# Shaping a nanobody against an HPt domain

The target is an HPt domain-containing protein from the Terrabacteria group. Nothing here comes from a binding experiment: every structure and outcome is a prediction.

Target sequence: MDREQQVKLNFLEEAEAYYDRMESALLGGRQGDGDASNLDEVLRAAHSIKGGAAMMGFTPLSRVAHRLEDFLKILRARHGLAPLATDLETLLLQGVDSLRRVNQQHRLGRVVEESWLEREVYPPLRH

Starting nanobody: QVQLVESGGGLVQAGGSLRLSCAASGSIEDFHYMGWYRQAPGKQRELVATIRRGGTENYADSVKGRFTISRDNAKNTVYLQMNSLKPEDTAVYYCRHIYREGRKYTGYWGQGTQVTVSS

Structure prediction before any mutation:
């Protein structure tokens, strides 16, 4: 395995920690009043995945992270510090699950086709 | 429609133990998260513990080392073992299950069970 491939695989492995932190923030709600730091944590993680995936050439992963990031920015602007509704929480969890699914395809060495993304990933994110 | 049935709450002296159970009634074959939340009088509902399908556990700092979440996959039941209880643990405890149904996540809440810890 060459050095470039190892760096790419290390990124995909490290990304799982970002997904774990995103889920913990979404599920944990520190004060239960829609703490902005929880949304900010998810937003920062999405931003990091978007940039890191782009740098490593994982374009499908970067695109899903970008869409999640854009949605989070809209929620932050609209909701401020207000509590997230239950349906928004579950929608964001679907977004994180989408990141994990695409990440897994990259780890398996699979080519992630746009048609696969349209069928398996994007429909949850359009909610 | 999934219904969640909580049990095991009650009155206990400080330092005591309780074990909460939450079973899903209804036909759901796959879950993504199970967990416990609590709401004390005049406070917002807060996370106590979660367990993910893969077995990963997460705890609020205030309960680490004292509470243990576990599950029985065959029964779709989550448990919360609460040891070394303190008056500050007094709250209504709610279980939550989050299921993945096709491409959509659906969350369900239990009705709550009262835990009262006397000093």
């Amino acid at each position: 395995m060459d050095r470039e491939q190892q760096v790419k695989l290390n990124f995909l492995e490290e990304a799982e920690a970002y997904y774990d932190r995103m889920e913990s923030a979404l599920l944990g709600g520190r004060q239960g009043d829609g703490d902005a730091s929880n949304l900010d944590e998810v937003l920062r993680a999405a931003h990091s995945i978007k940039g890191g995936a782009a740098m490593m050439g994982f374009t499908p992963l970067s695109r899903v992270a970008h869409r999640l990031e854009d949605f989070l920015k809209i929620l932050r602007a609209r909701h401020g510090l207000a509590p997230l509704a239950t349906d928004l929480e579950t929608l964001l969890l679907q977004g994180v699950d989408s990141l994990r699914r695409v990440n897994q395809q990259h780890r398996l060495g699979r080519v992630v086709e746009e048609s696969w993304l349209e069928r398996e990933v994007y429909p949850p994110l359009r909610h | 429609q999934v219904q969640l049935v909580e049990s095991g709450g009650g009155l206990v002296q400080a330092g005591g133990s309780l074990r909460l159970s939450c079973a899903a009634s209804g036909s759901i074959e796959d879950f993504h998260y199970m967990g416990w939340y609590r709401q004390a009088p005049g406070k917002q509902r807060e996370l106590v513990a979660t367990i993910r399908r893969g077995g990963t556990e997460n705890y609020a700092d205030s309960v680490k080392g004292r509470f243990t979440i576990s599950r029985d996959n065959a029964k779709n039941t989550v448990y919360l073992q609460m040891n070394s209880l303190k008056p500050e643990d007094t709250a209504v405890y709610y279980c939550r299950h989050i299921y993945r149904e096709g491409r959509k996540y659906t969350g369900y809440w239990g009705q709550g069970t009262q835990v009262t810890v006397s000093s």

Residues are numbered sequentially along each chain, without an antibody numbering scheme.

The starting nanobody lies across a mostly helical surface. In CDR1, Y33 packs against target E23 and L27 and hydrogen-bonds to E23. In CDR2, R52 forms salt bridges with target D20 and E23. From CDR3, R96 pairs with target E89 and R100 with target D97, while Y105 covers target L93, Q94 and D97. Framework residues Y37 and L47 meet the target's L27 backbone and G28, respectively.

Each round mutates the best design so far, called the reference.

## 1. Position 32

What does H32->F do in CDR1? The modelled interaction stays about the same, so the reference stands.

Histidine only grazes target E23 and D97, whereas phenylalanine packs against target L93 and D97. However, the binder's R100 loses its salt bridge to target D97, which may cancel the benefit.

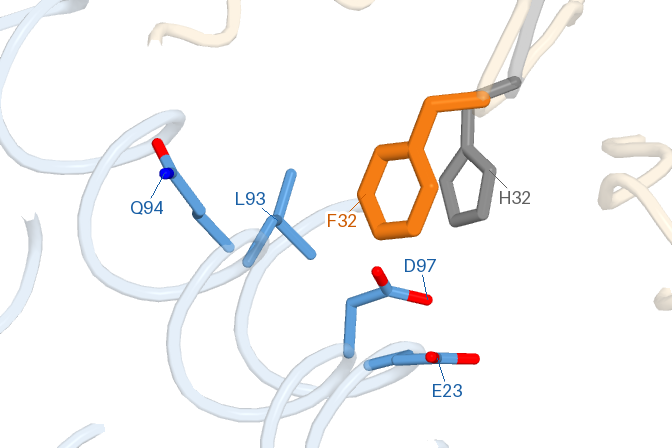
H32->F near target E23, L93 and D97, with the old side chain gray, the new one orange and target residues blue. Only one of the repeated predictions is pictured each time, with dashes for its possible hydrogen bonds; the text counts only contacts that most of the models share.

## 2. Positions 96 and 107

How do R96->N and G107->Q fare in CDR3? The modelled interaction gets much weaker, and both are discarded.

The variant has no reliable pose, so we can reason only from the old contacts. Short, neutral asparagine cannot reproduce arginine's salt bridge to target E89, and glutamine adds bulk where glycine brushed target T90. Either could be responsible.

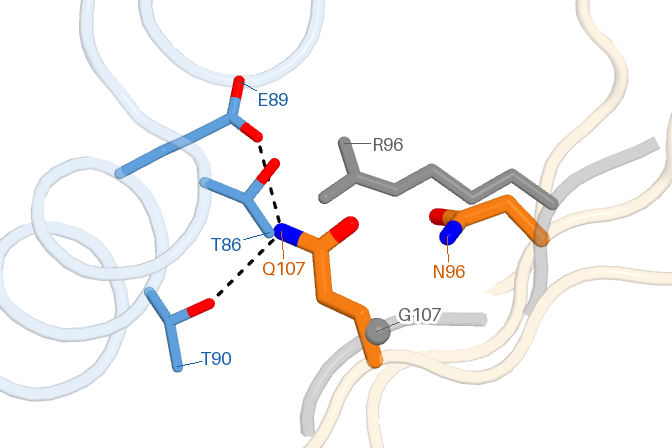
R96->N and G107->Q with target T86, E89 and T90.

## 3. Positions 33, 100 and 107

What about Y33->F, R100->K and G107->D together? The modelled interaction gets stronger, and this variant becomes the reference.

Without its hydroxyl, F33 stays against target L27 but leaves target E23, which now hydrogen-bonds to the binder's H32. K100 keeps the salt bridge to target D97 without arginine's closeness to the positive target R101. D107 packs against target T86. Meanwhile, the binder's R103 gains a salt bridge to target D97 as Y105 lets go of it. Reduced repulsion may help, but no mutation can be credited alone.

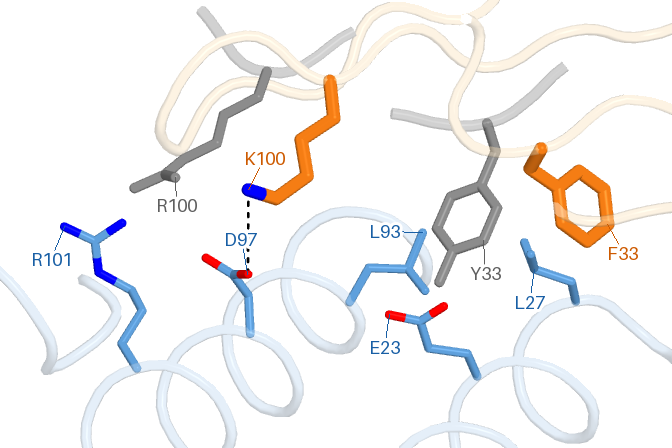
Y33->F and R100->K with target E23, L27, D97 and R101.

## 4. Position 103

What follows from R103->H in CDR3? This gives a stronger modelled interaction and is carried forward.

Arginine makes a salt bridge to target D97 and reaches the backbone of target E120 and V121, but it brings its charge close to target R101. Histidine, shorter and mostly neutral, nestles against target Q94, D97, S98 and R101, hydrogen-bonding to D97 and S98. The binder's Y105 also regains its packing on target D97. A snug polar fit with less repulsion seems to outweigh a salt bridge here.

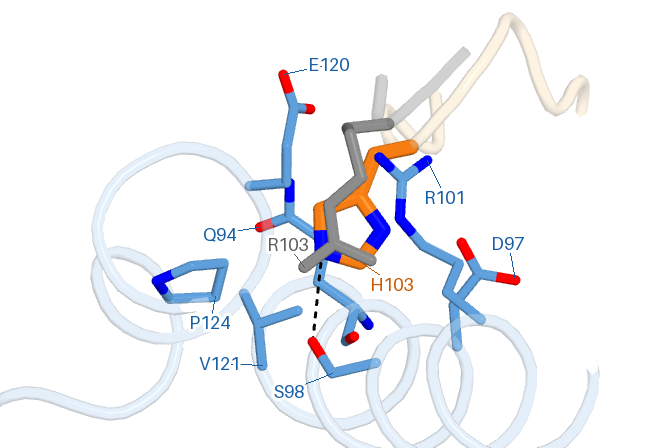
R103->H among target Q94, D97, S98 and R101.

## 5. Position 107

Does D107->S change anything? The modelled interaction hardly moves, and D107 stays.

Aspartate packs against target T86 but sits near the like-charged target E89. Serine removes the charge and most of that contact, while the binder's W109 gains a hydrogen bond to target T86 and I98 meets target L93. These changes may balance, and the negative charge appears dispensable.

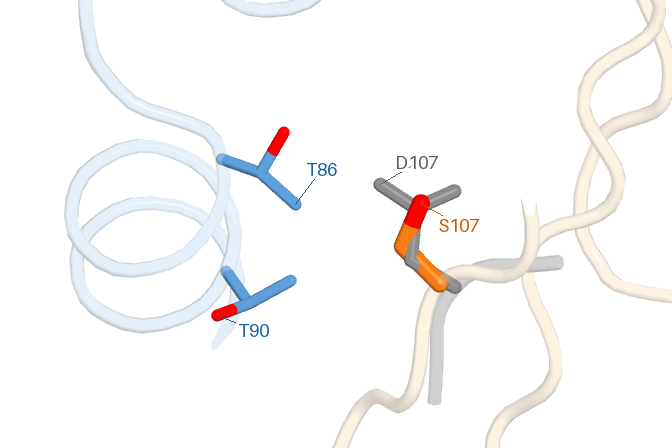
D107->S beside target T86 and T90.

## 6. Positions 52, 58 and 100

Where do R52->K and N58->G in CDR2, with K100->Y, take us? To a far weaker modelled interaction, so none is kept.

No trustworthy pose emerges. In the reference, R52 bonds to target E23 and S24, N58 just skims target S24, and K100 pairs with target D97. Tyrosine cannot make that last salt bridge, a plausible cost, though the CDR2 mutations may contribute too.

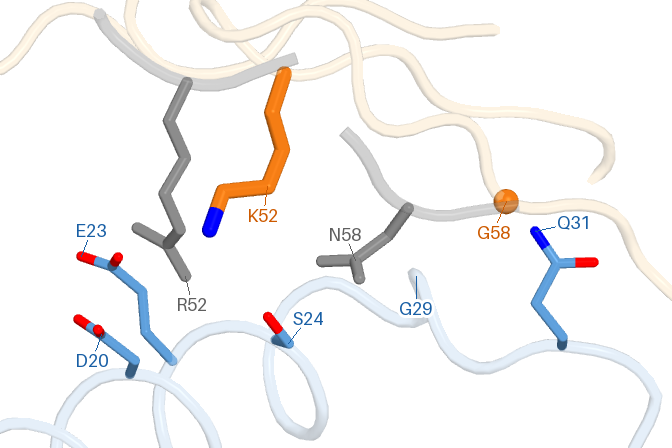
R52->K and N58->G near target D20, E23 and S24.

## 7. Position 105

How does Y105->H, one ring for another, turn out? The modelled interaction weakens sharply, and tyrosine is retained.

Tyrosine spans target T90, L93, Q94 and D97, while histidine covers only L93 and Q94. The losses spread: the binder's H32 and H103 lose hydrogen bonds to target E23 and D97, respectively, and I98 leaves target L27. Since this mutation comes alone, it suggests that the larger ring helps seat the whole interface.

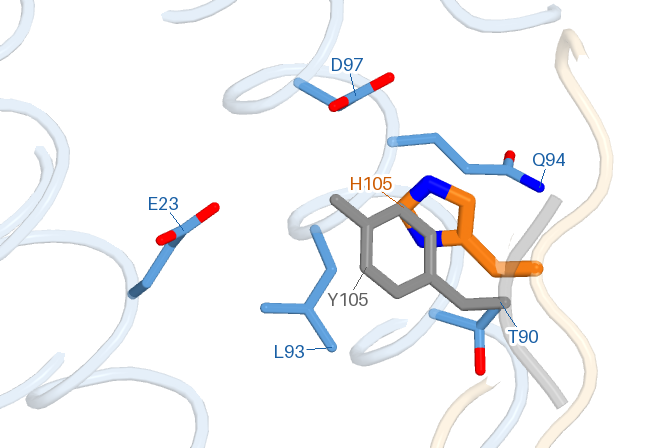
Y105->H against target T90, L93, Q94 and D97.

## 8. Positions 96, 104 and 105

What happens with R96->K, K104->L and Y105->W? The modelled interaction is much weaker, leaving the reference in place.

The prediction cannot place this variant with confidence. K104 has only a glancing contact with target Q94, so suspicion falls on the other two. Lysine may not match arginine's reach to target E89, and tryptophan may be too bulky for tyrosine's site by target L93.

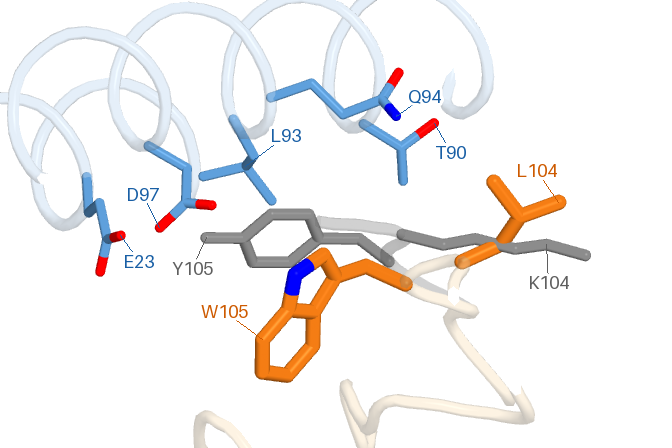
Y105->W and K104->L laid onto the earlier design's pose, near target T90, L93, Q94 and D97.

## 9. Positions 52 and 103

What do two asparagines, R52->N and H103->N, bring? A large weakening of the modelled interaction follows, and neither is adopted.

The binder shifts. N52 has a hydrogen bond to target E23 in place of the salt bridge, and no bond to target S24. N103 leaves histidine's site around target D97 and S98 and merely brushes target R119, E120, P123 and P124. New packing by the binder's H32, F33 and T50 apparently cannot compensate, though the two mutations' effects are inseparable.

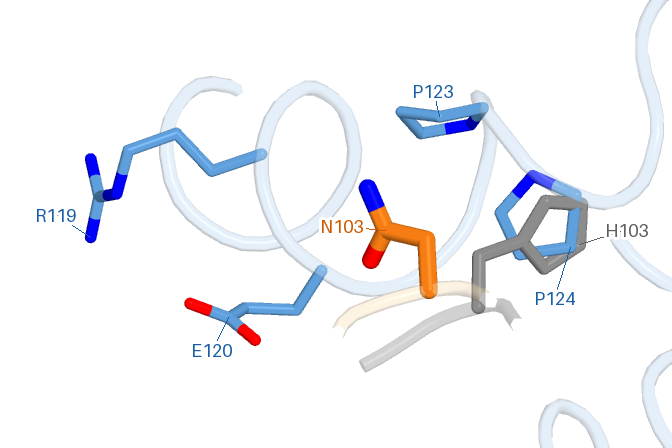
H103->N near target R119, E120, P123 and P124, with the old binder laid onto the new pose.

## 10. Positions 96, 98 and 100

How does CDR3 take R96->N, I98->L and K100->N? The modelled interaction becomes far weaker, and all three are dropped.

With no dependable pose, the explanation is an inference. The asparagines remove the charges that pair with target E89 and D97, and leucine reshapes a side chain resting on target L27. Losing both salt bridges seems the likelier cause.

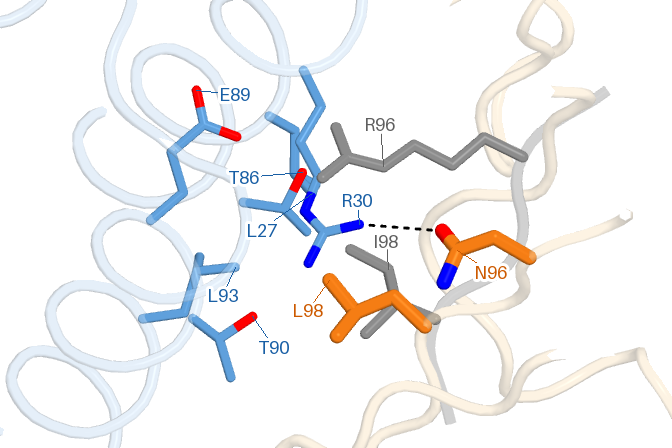
I98->L and R96->N with target L27, E89 and L93.

## 11. Positions 32 and 102

What does H32->F do alongside G102->N in CDR3? The modelled interaction strengthens, and both enter the reference.

F32 trades histidine's hydrogen bond to target E23 for packing against target E23 and L93, and the binder's W109 settles on target T86. N102, like glycine, scarcely meets target D97. Unlike in round 1, position 100 keeps its salt bridge, so the ring may pay off in this setting. Asparagine could also matter, although its contacts do not show how.

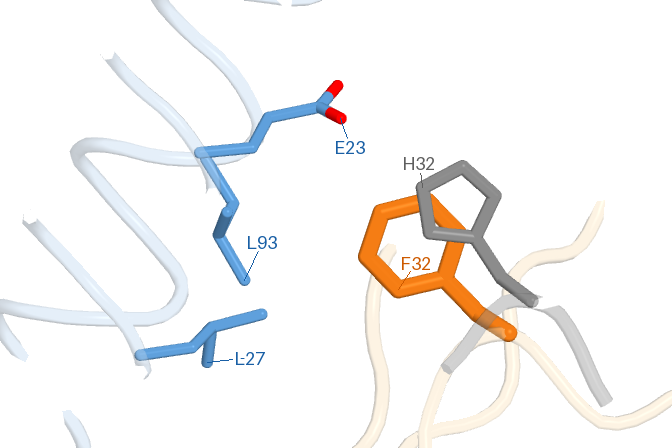
H32->F beside target E23, L27 and L93.

## 12. Position 52

What if R52->F puts a ring in CDR2? The modelled interaction is essentially unchanged, and R52 remains.

The salt bridge to target E23 and hydrogen bond to target S24 give way to packing against target E23, S24 and L27. Surface coverage seems able to substitute for charge, so the lost salt bridge alone is unlikely to explain round 9.

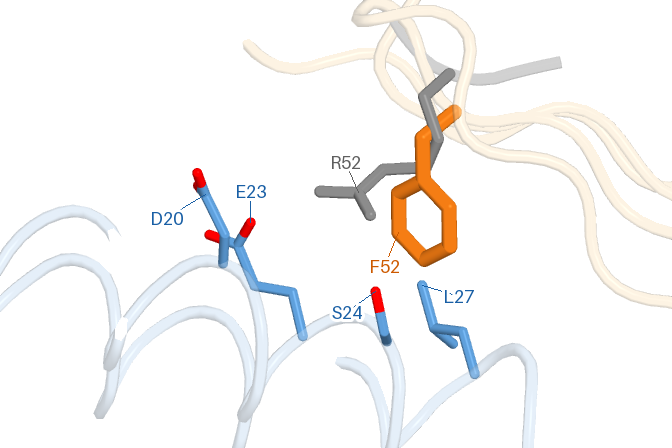
R52->F with target E23, S24 and L27.

## 13. Positions 53 and 56

Do R53->S and T56->P in CDR2 make a difference? The modelled interaction holds about level, and neither is carried forward.

Neither position contacts the target consistently, before or after, which probably explains the tolerance. Elsewhere, small adjustments include the binder's D107 replacing W109 against target T86.

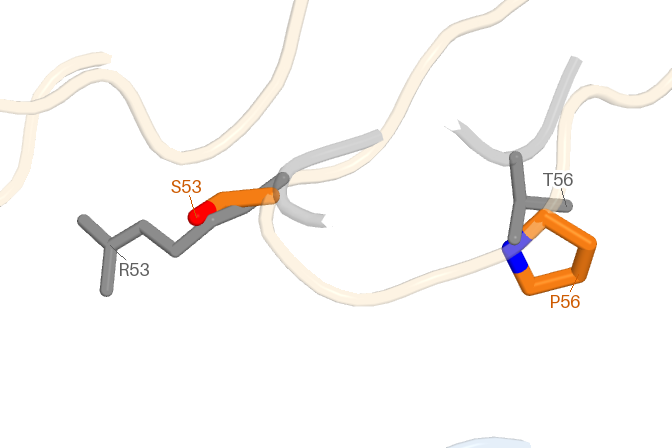
R53->S and T56->P, with no target residue near enough to draw.

## 14. Positions 104, 105 and 107

What comes of K104->A, Y105->V and D107->W? The result is a much weaker modelled interaction, and the reference is kept.

No credible pose is found. Valine is probably too small to cover tyrosine's patch around target L93, and tryptophan may crowd target T90, where D107 rests. Alanine removes only a light touch on target Q94.

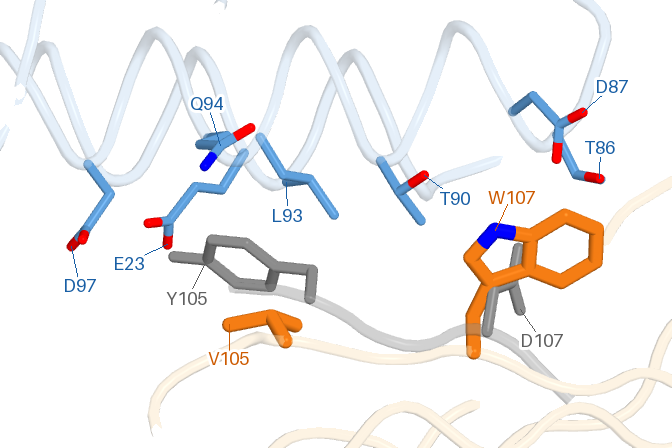
Y105->V and D107->W laid onto the earlier design's pose, near target T86, T90, L93 and Q94.

## 15. Positions 96 and 105

What does exchanging residue types, with R96->Y and Y105->R, produce? The modelled interaction weakens greatly, and the exchange is discarded.

The binder's placement is too uncertain to read. Tyrosine cannot form a salt bridge with target E89, and arginine puts a flexible, charged chain where a ring covered target L93. Both chemistries plausibly fit their new sites poorly.

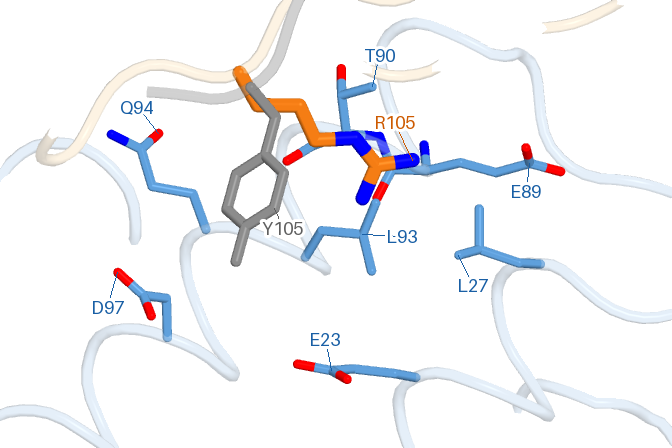
Y105->R laid onto the earlier design's pose, near target T90, L93, Q94 and D97.

## What this target wants from a binder

The best design comes from round 11 and carries H32->F, Y33->F, R100->K, G102->N, R103->H and G107->D. Its modelled interaction is much stronger than the starting design's, although the predicted interface is only moderately confident.

Best design: QVQLVESGGGLVQAGGSLRLSCAASGSIEDFFFMGWYRQAPGKQRELVATIRRGGTENYADSVKGRFTISRDNAKNTVYLQMNSLKPEDTAVYYCRHIYKENHKYTDYWGQGTQVTVSS

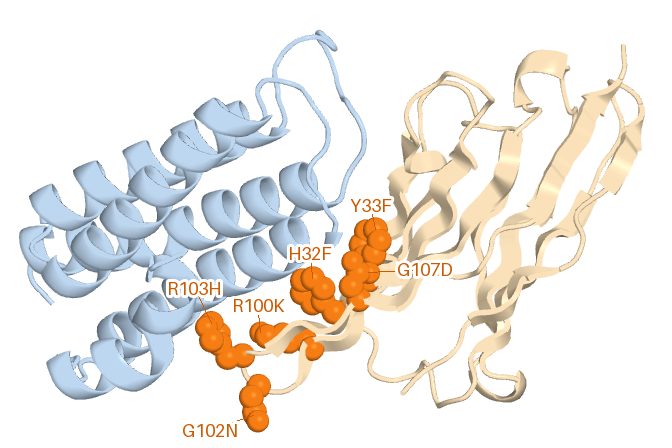
The whole final complex, with the target pale blue, the binder pale orange and side chains that differ from the start as orange spheres.

The predictions favor tyrosine at binder position 105, spanning target T90, L93, Q94 and D97, and histidine at 103, bonding around target D97 and S98. Single mutations support both choices. They also favor R96 facing target E89 and K100 facing target D97, though these positions only ever change alongside others.

Around target E23, L27 and L93, the best design packs phenylalanines at binder positions 32 and 33, while 52 accepts arginine or phenylalanine. Binder position 107 tolerates aspartate or serine, and 53 and 56 appear permissive.

The predictions argue against replacing the binder's Y105 or R96, removing the positive charge at its position 100, or bringing extra positive charge close to target R101.